An aspartate in a loop near the N-terminus marked this site on an actinomycete sterol-binding protein, with a pair of glycines and a partly hydrophobic helical face close by. The binder was an antibody Fv. All structures and effects on binding here were model predictions, and experiments might show otherwise.

Target: MVLDLSTVDFGGMTPEEFARMVKQASKGELEAAMRGPHRRAVLDEVFGRMSSRLRAERAGTLSAVIRWTITGEPADEYEQVIDSGTCTVGVPTGAAPRLSISTDPVSFLKLVSGNASGPALFMTRKLKLAGDLALGAGLTSYFDIPKA

Starting Fv: VH: DVQLQESGPSLVKPSQTLSLTCSVTGDSISSGYWSWIRKFPGNRLEYMGYVYSRGYTKYNPSLKSRISITRDTSKNQYYLDLNSVTTEDTATYYCANRNYYYWGQGTLVTVSA VL: DIVLTQSPATLSVTPGNSVSLSCRASQSVMFFLHWYQQKSHESPRLLIKYASELQSGIPSRFSGSGSGTDFTLSINSVETEDFGMYFCQQILIITRTFGGGTKLEIK

Computed backbone of the complex, before any changes:
Amino acid sequence: MVLDLSTVDFGGMTPEEFARMVKQASKGELEAAMRGPHRRAVLDEVFGRMSSRLRAERAGTLSAVIRWTITGEPADEYEQVIDSGTCTVGVPTGAAPRLSISTDPVSFLKLVSGNASGPALFMTRKLKLAGDLALGAGLTSYFDIPKA
Amino acid sequence: DVQLQESGPSLVKPSQTLSLTCSVTGDSISSGYWSWIRKFPGNRLEYMGYVYSRGYTKYNPSLKSRISITRDTSKNQYYLDLNSVTTEDTATYYCANRNYYYWGQGTLVTVSA
Amino acid sequence: DIVLTQSPATLSVTPGNSVSLSCRASQSVMFFLHWYQQKSHESPRLLIKYASELQSGIPSRFSGSGSGTDFTLSINSVETEDFGMYFCQQILIITRTFGGGTKLEIK
């Protein structure tokens, strides 16, 4: 019984379905998917879905560039741009971010699906922050993260 | 209540394009996923693909080079185009919403010379 | 692709008796499996979503169980209105494959 995440239709999946899938998948299944050729496509969809769920009332006047590094060989980098209650995501363009976050792909999937807490990942060094640490501490509260 | 209704030709010649319309009432197609499914003679169902509210589409790989699903949100309609049809495309075609709770009545399309 | 094998192909039952229908997937679909009923000249009707969740408006004599590759639709005390075709569908990957169906008919 082997789950193959490389063929999963993430685009057709609700946030609640995604949270349940990540909860039930083994660590080994998640790791294997993130070592495969479809890693970037999975990350693109997950970042897009997370960013589209910005809580505008919580974000208010927040204006920030947040750089994410998802570790791997090679690592993948993303930038979330939050401004005026909207969030967009793309590849880094060279602007200095207000906050930089580094994490492994499994920890990332668990974080954005509500299957792991940001504070716990930070305390165990699975989520590494640089820059505006106050923003980092509250970051997930700006997004509508499903509860697993 | 949400209602979906398929419309289009019932007979299409081989090599032509099969074009169908799904008209939706009671919900806006500007949100969610809107699908096409077909049922062949002999009770075999095939999922064809969907269009997402922002125009994003995904197709069954078996149809990828021949299928196009589009929409017109001002008319609250979405469409199926299937190119280069053969007699093997003879089926009842259904439209359905993202949770598959609402289906159209289905329209039989026969492909023959 | 994922193949869904439904068995038996035909199931004859006397009303009032209980039945179980099988759906086996060629690889794990986790809980991403739906069950449908389709009567003659009607559109498919969603019965069970996500392997075990009863759809609103569906009688409680229907239930679903299983996960991964092996799934069962159960109908307790079959009624005459239950005869028709039953299909499973995986919704994990884009092919969203349907099983070949089980025909439930009066014995």

Numbering ran sequentially along each chain, not by an antibody scheme. In the starting design, the first baseline, that aspartate, target D9, met heavy-chain Y50 and K58 and light-chain R96.

## Design 1

Light-chain F to Q at position 31 came with I to N at position 93. F31 had packed against target R20 and Q24, and I93 against T7. The design was predicted to be indistinguishable from the baseline. Q31 kept only Q24, while N93 still met T7. New hydrogen bonds from heavy-chain Y33 and Y52 to target R53 may have offset the lost packing.

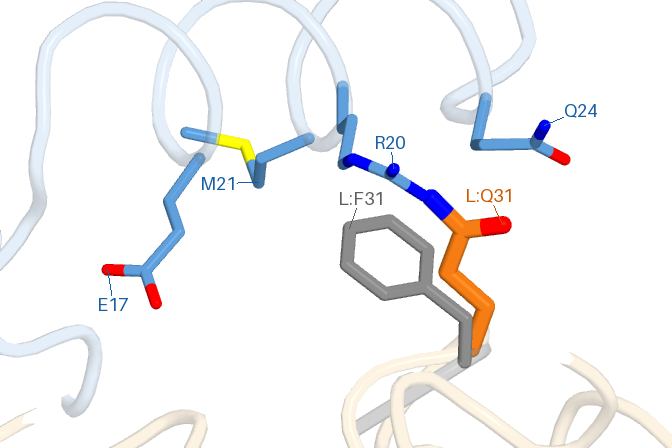
Light-chain F to Q at position 31, with the old side chain gray, the new one orange, and target E17, R20, M21 and Q24 blue. Only one of the repeated predictions is pictured each time, with dashes for its possible hydrogen bonds; some don't hold up in repeat predictions, and the text doesn't count them.

## Design 2

The light chain took F to L at position 31 and L to F at position 92. F31 had rested on target R20 and Q24; L92 had packed on V8 and hydrogen-bonded to D9, backbone to backbone. Under this variant, predicted binding was strongly disfavoured. No reliable pose emerged, so contacts could not explain why.

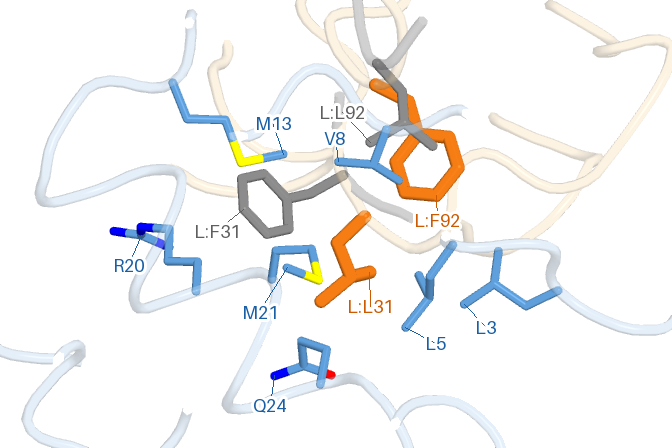
Light-chain F to L at position 31 and L to F at position 92, near target L3, V8, R20 and Q24.

## Design 3

Heavy-chain Y to R at position 50 joined light-chain L to F at position 92. Y50 had hydrogen-bonded to target D9 and the G12 backbone; L92 had touched V8 and D9. The pair seemed not to matter for modelled binding. R50 formed a salt bridge with D9 as heavy-chain K58 lost its own, perhaps an even trade. F92 added packing on target L3, and its tolerance here cast suspicion on position 31 in design 2.

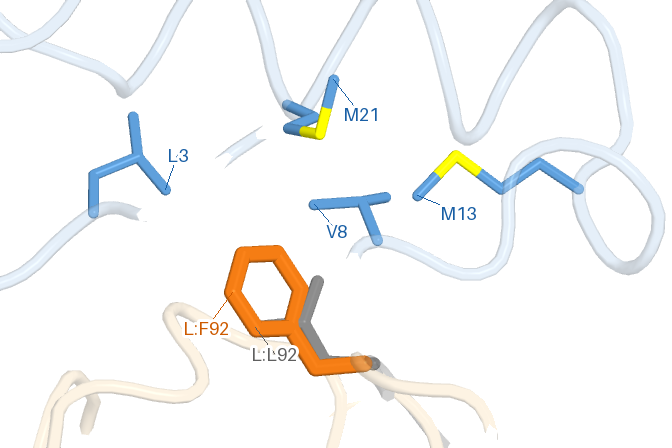
Light-chain L to F at position 92, near target L3, V8, M13 and M21.

## Design 4

The heavy chain took Y to I at position 33 and Y to R at position 56. Y33 had hydrogen-bonded to the target G11 backbone and packed on G12; Y56 had grazed G11 and E45. Predicted affinity stayed about level. I33 kept only the packing and R56 found no stable partner, suggesting that the G11 bond was dispensable.

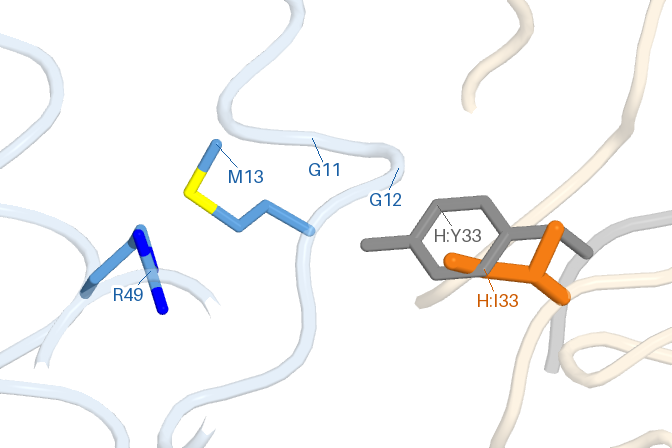
Heavy-chain Y to I at position 33, near target G11, G12 and M13.

## Design 5

Heavy-chain Y to L at position 33, which had contacted target G11 and G12, accompanied light-chain F to W at position 32, which had covered M13, E17 and M21. Binding was predicted to be looser. L33 lost the G11 bond, W32 kept the same partners, and light-chain I94 left target D9. The bulkier ring may have fitted less well, but neither mutation was isolated.

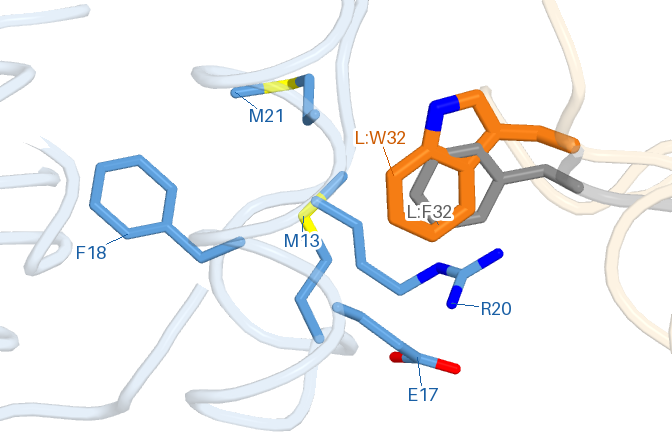
Light-chain F to W at position 32, near target M13, E17 and M21.

## Design 6

Heavy-chain Y to R at position 56 was paired with light-chain L to I at position 92. Y56 had skimmed target G11 and E45; L92 had met V8 and D9. The modelled interaction was essentially unaffected. R56 again lacked a partner. I92 added target L3 and kept the D9 backbone bond, which needs no particular side chain.

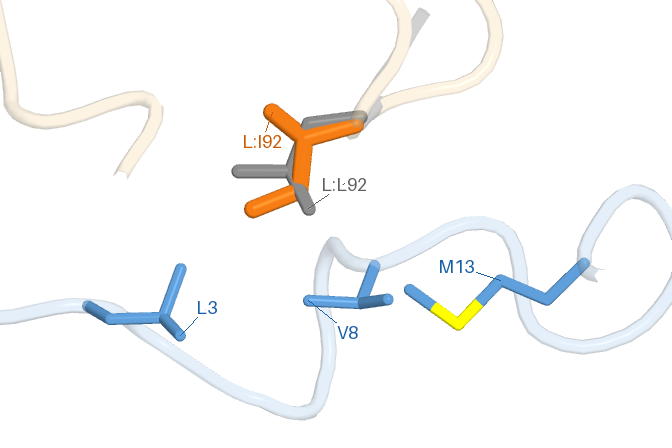
Light-chain L to I at position 92, near target L3, V8 and M13.

## Design 7

The light chain took Y to R at position 50 and L to I at position 92. Y50 had hydrogen-bonded to and packed on target E17; L92 had contacted V8 and D9. The mutations seemed to help predicted binding, and both entered the baseline. R50 formed a salt bridge with E17, despite lying near positively charged target R20. I92 reached L3, and light-chain F31 gained E17. Given design 6, the salt bridge was a plausible but unproven cause.

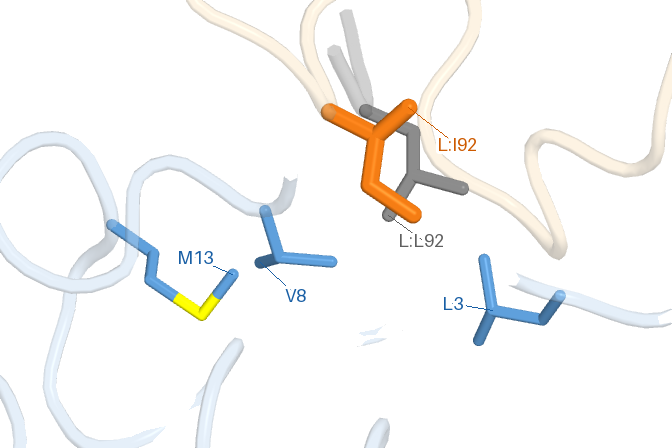
Light-chain L to I at position 92, beside target L3, V8 and M13.

## Design 8

Heavy-chain Y to I at position 50 came with light-chain R to K at position 50. The tyrosine had engaged target D9 and G12, and the arginine E17. Computed affinity fell sharply. K50 preserved the salt bridge, whereas I50 made no lasting contact, so losing a hydrogen-bond donor for D9 was the likelier cause.

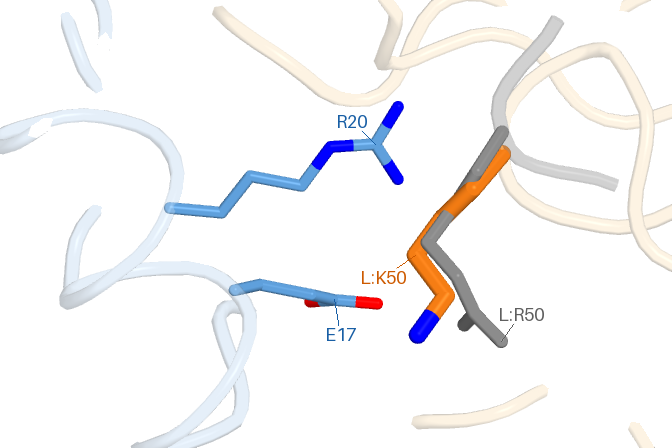
Light-chain R to K at position 50, near target E17 and R20.

## Design 9

The light chain took S to N at position 28, F to Y at position 31 and I to P at position 93. S28 had brushed target M1 and L3, F31 had spanned E17, R20, M21 and Q24, and I93 had touched T7. The design was predicted to bind far more loosely. It gave no dependable pose, leaving the cause open, although proline could have distorted CDR-L3.

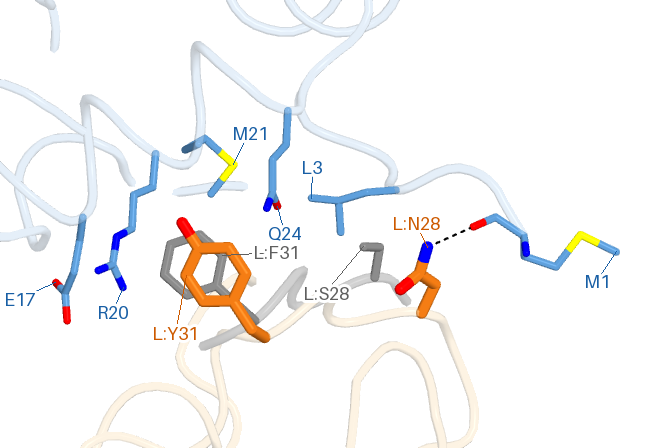
Light-chain S to N at position 28 and F to Y at position 31, near target M1, L3, R20 and Q24.

## Design 10

Heavy-chain Y to F at position 50, which had contacted target D9 and G12, joined light-chain F to V at position 31, which had lain along the helix from E17 to Q24. Predicted binding was heavily disfavoured. The pose was too uncertain to read. Phenylalanine lacks the hydroxyl that bonded to D9, and valine covers less surface, so either could have contributed.

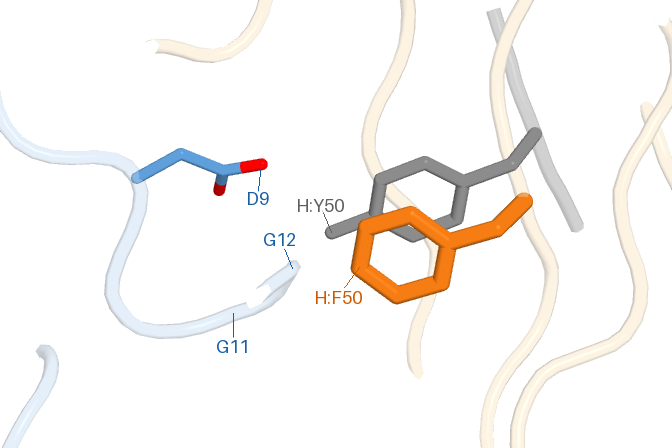
Heavy-chain Y to F at position 50, near target D9, G11 and G12.

## Design 11

Heavy-chain K to R at position 58 accompanied light-chain I to S at position 93 and R to Y at position 96. K58 had formed salt bridges with target D9 and E45, I93 had touched T7, and R96 had paired with D9. Modelled binding hardly changed. R58 kept its salt bridges, S93 stayed on T7, and Y96 hydrogen-bonded to and packed on D9, apparently compensating for the lost charge.

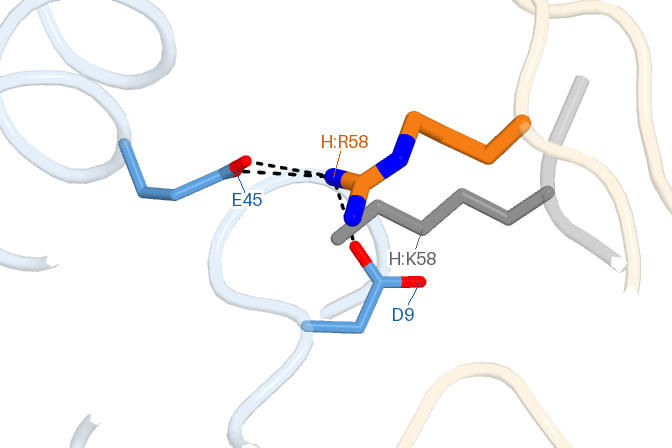
Heavy-chain K to R at position 58, near target D9 and E45.

## Design 12

Heavy-chain Y to I at position 50 and Y to N at position 56 joined light-chain F to M at position 31. Y50 had held target D9 and G12, Y56 had grazed E45, and F31 had covered the helix. Predicted affinity dropped steeply. I50 and N56 made no stable contacts, M31 kept only target R20 and Q24, and heavy-chain Y33 left the glycines. As in design 8, the missing donor for D9 was a likely contributor.

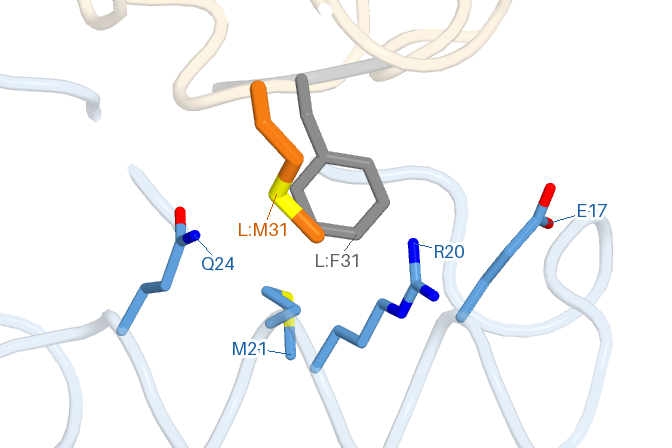
Light-chain F to M at position 31, near target E17, R20, M21 and Q24.

## Design 13

Heavy-chain R to N at position 98 came with light-chain I to F at position 92 and I to E at position 94. R98 had bonded to the target G12 backbone and E17, I92 had met L3, V8 and D9, and I94 had skimmed D9. Binding was predicted to loosen. F92 kept the same partners, but N98 lost its contacts and E94 placed a carboxylate against D9. The missing salt bridge or charge repulsion could explain the decline.

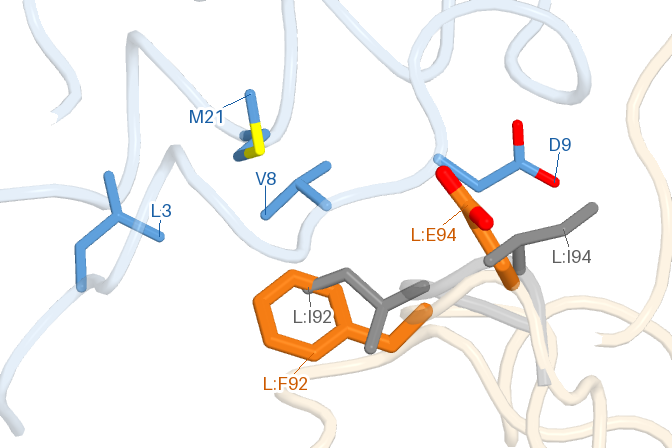
Light-chain I to F at position 92 and I to E at position 94, near target L3, V8 and D9.

## Design 14

The light chain took R to Y at position 50, I to T at position 91 and I to S at position 93. R50 had paired with target E17 near R20, I91 had brushed E17, and I93 had touched T7. The modelled interaction was favoured, and all three entered the baseline. Y50 regained its E17 hydrogen bond, T91 had no steady partner, and S93 stayed on T7. Heavy-chain Y33 and Y52 hydrogen-bonded to target R53, and light-chain Q27 to T7. These bonds or relief of repulsion from R20 may have helped, though no mutation could be credited alone.

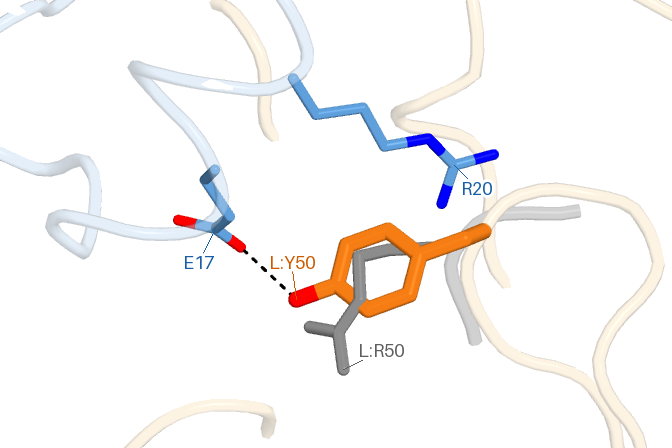
Light-chain R to Y at position 50, near target E17 and R20.

## Design 15

Heavy-chain K to R at position 58 was paired with light-chain R to Y at position 96. K58 had bridged target D9 and E45; R96 had bonded to D9 and the G12 backbone. The pair seemed to hurt predicted binding badly. R58 lost E45, Y96 kept D9 but lost G12, and the heavy-chain bonds to target R53 vanished. Design 11 had tolerated both mutations, so their cost apparently depended on the surrounding sequence.

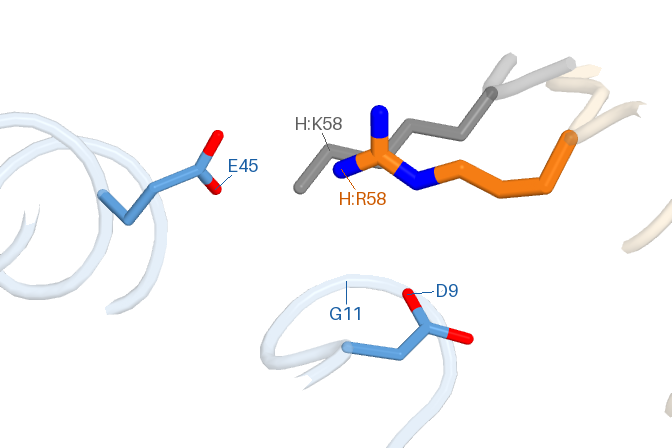
Heavy-chain K to R at position 58, near target D9, G11 and E45.

## Design 16

Heavy-chain Y to R at position 52 and K to R at position 58 joined light-chain R to Y at position 96. Y52 had hydrogen-bonded to target R53, K58 had bridged D9 and E45, and R96 had held D9 and G12. Computed affinity fell far below the baseline. R52 only grazed target G11, R58 kept just D9, and Y96 scarcely reached D9 or G12. The mutations shared with design 15 could have accounted for the decline.

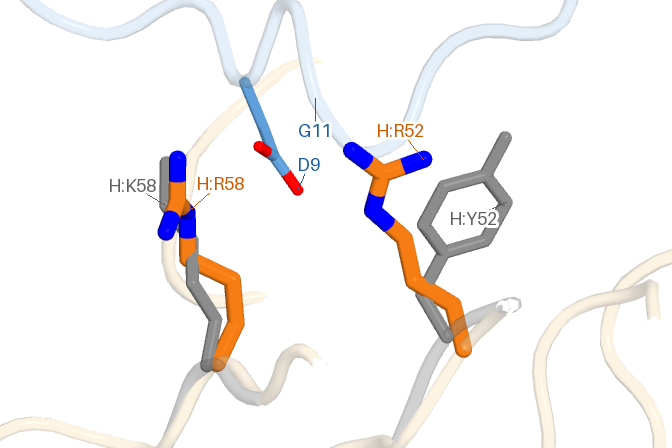
Heavy-chain Y to R at position 52 and K to R at position 58, near target D9 and G11, with the old binder overlaid on the new pose.

## What the predictions favoured

Design 14 was the best overall, predicted to bind far better than the start, with a moderately confident interface. Its net mutations were light-chain I to T at position 91, L to I at position 92 and I to S at position 93.

Final Fv: VH: DVQLQESGPSLVKPSQTLSLTCSVTGDSISSGYWSWIRKFPGNRLEYMGYVYSRGYTKYNPSLKSRISITRDTSKNQYYLDLNSVTTEDTATYYCANRNYYYWGQGTLVTVSA VL: DIVLTQSPATLSVTPGNSVSLSCRASQSVMFFLHWYQQKSHESPRLLIKYASELQSGIPSRFSGSGSGTDFTLSINSVETEDFGMYFCQQTISITRTFGGGTKLEIK

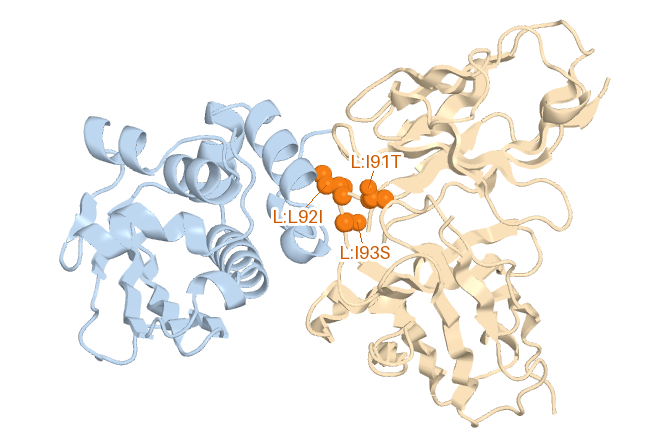
The final complex, with the target pale blue, the binder pale orange, and side chains differing from the start as orange spheres.

The predictions favoured surrounding target D9 with donors and positive charge: heavy-chain Y50 and K58 and light-chain R96. Heavy-chain position 50 tolerated arginine, but every design with isoleucine or phenylalanine there fared much worse.

On the target helix, they favoured light-chain M30, F31 and F32 for packing, tyrosine or arginine at light-chain position 50 for E17, and light-chain E53 opposite R20. Light-chain position 92 accepted several hydrophobic side chains against target V8, while position 93 accepted small polar ones. Heavy-chain Y33 and Y52 supplied hydrogen bonds to target R53.

Changes to avoid, all inferred from combined mutations, included an acid beside target D9, loss of heavy-chain R98, replacing heavy-chain K58 and light-chain R96 together in the final design, and replacing light-chain F31, where only the glutamine design held level.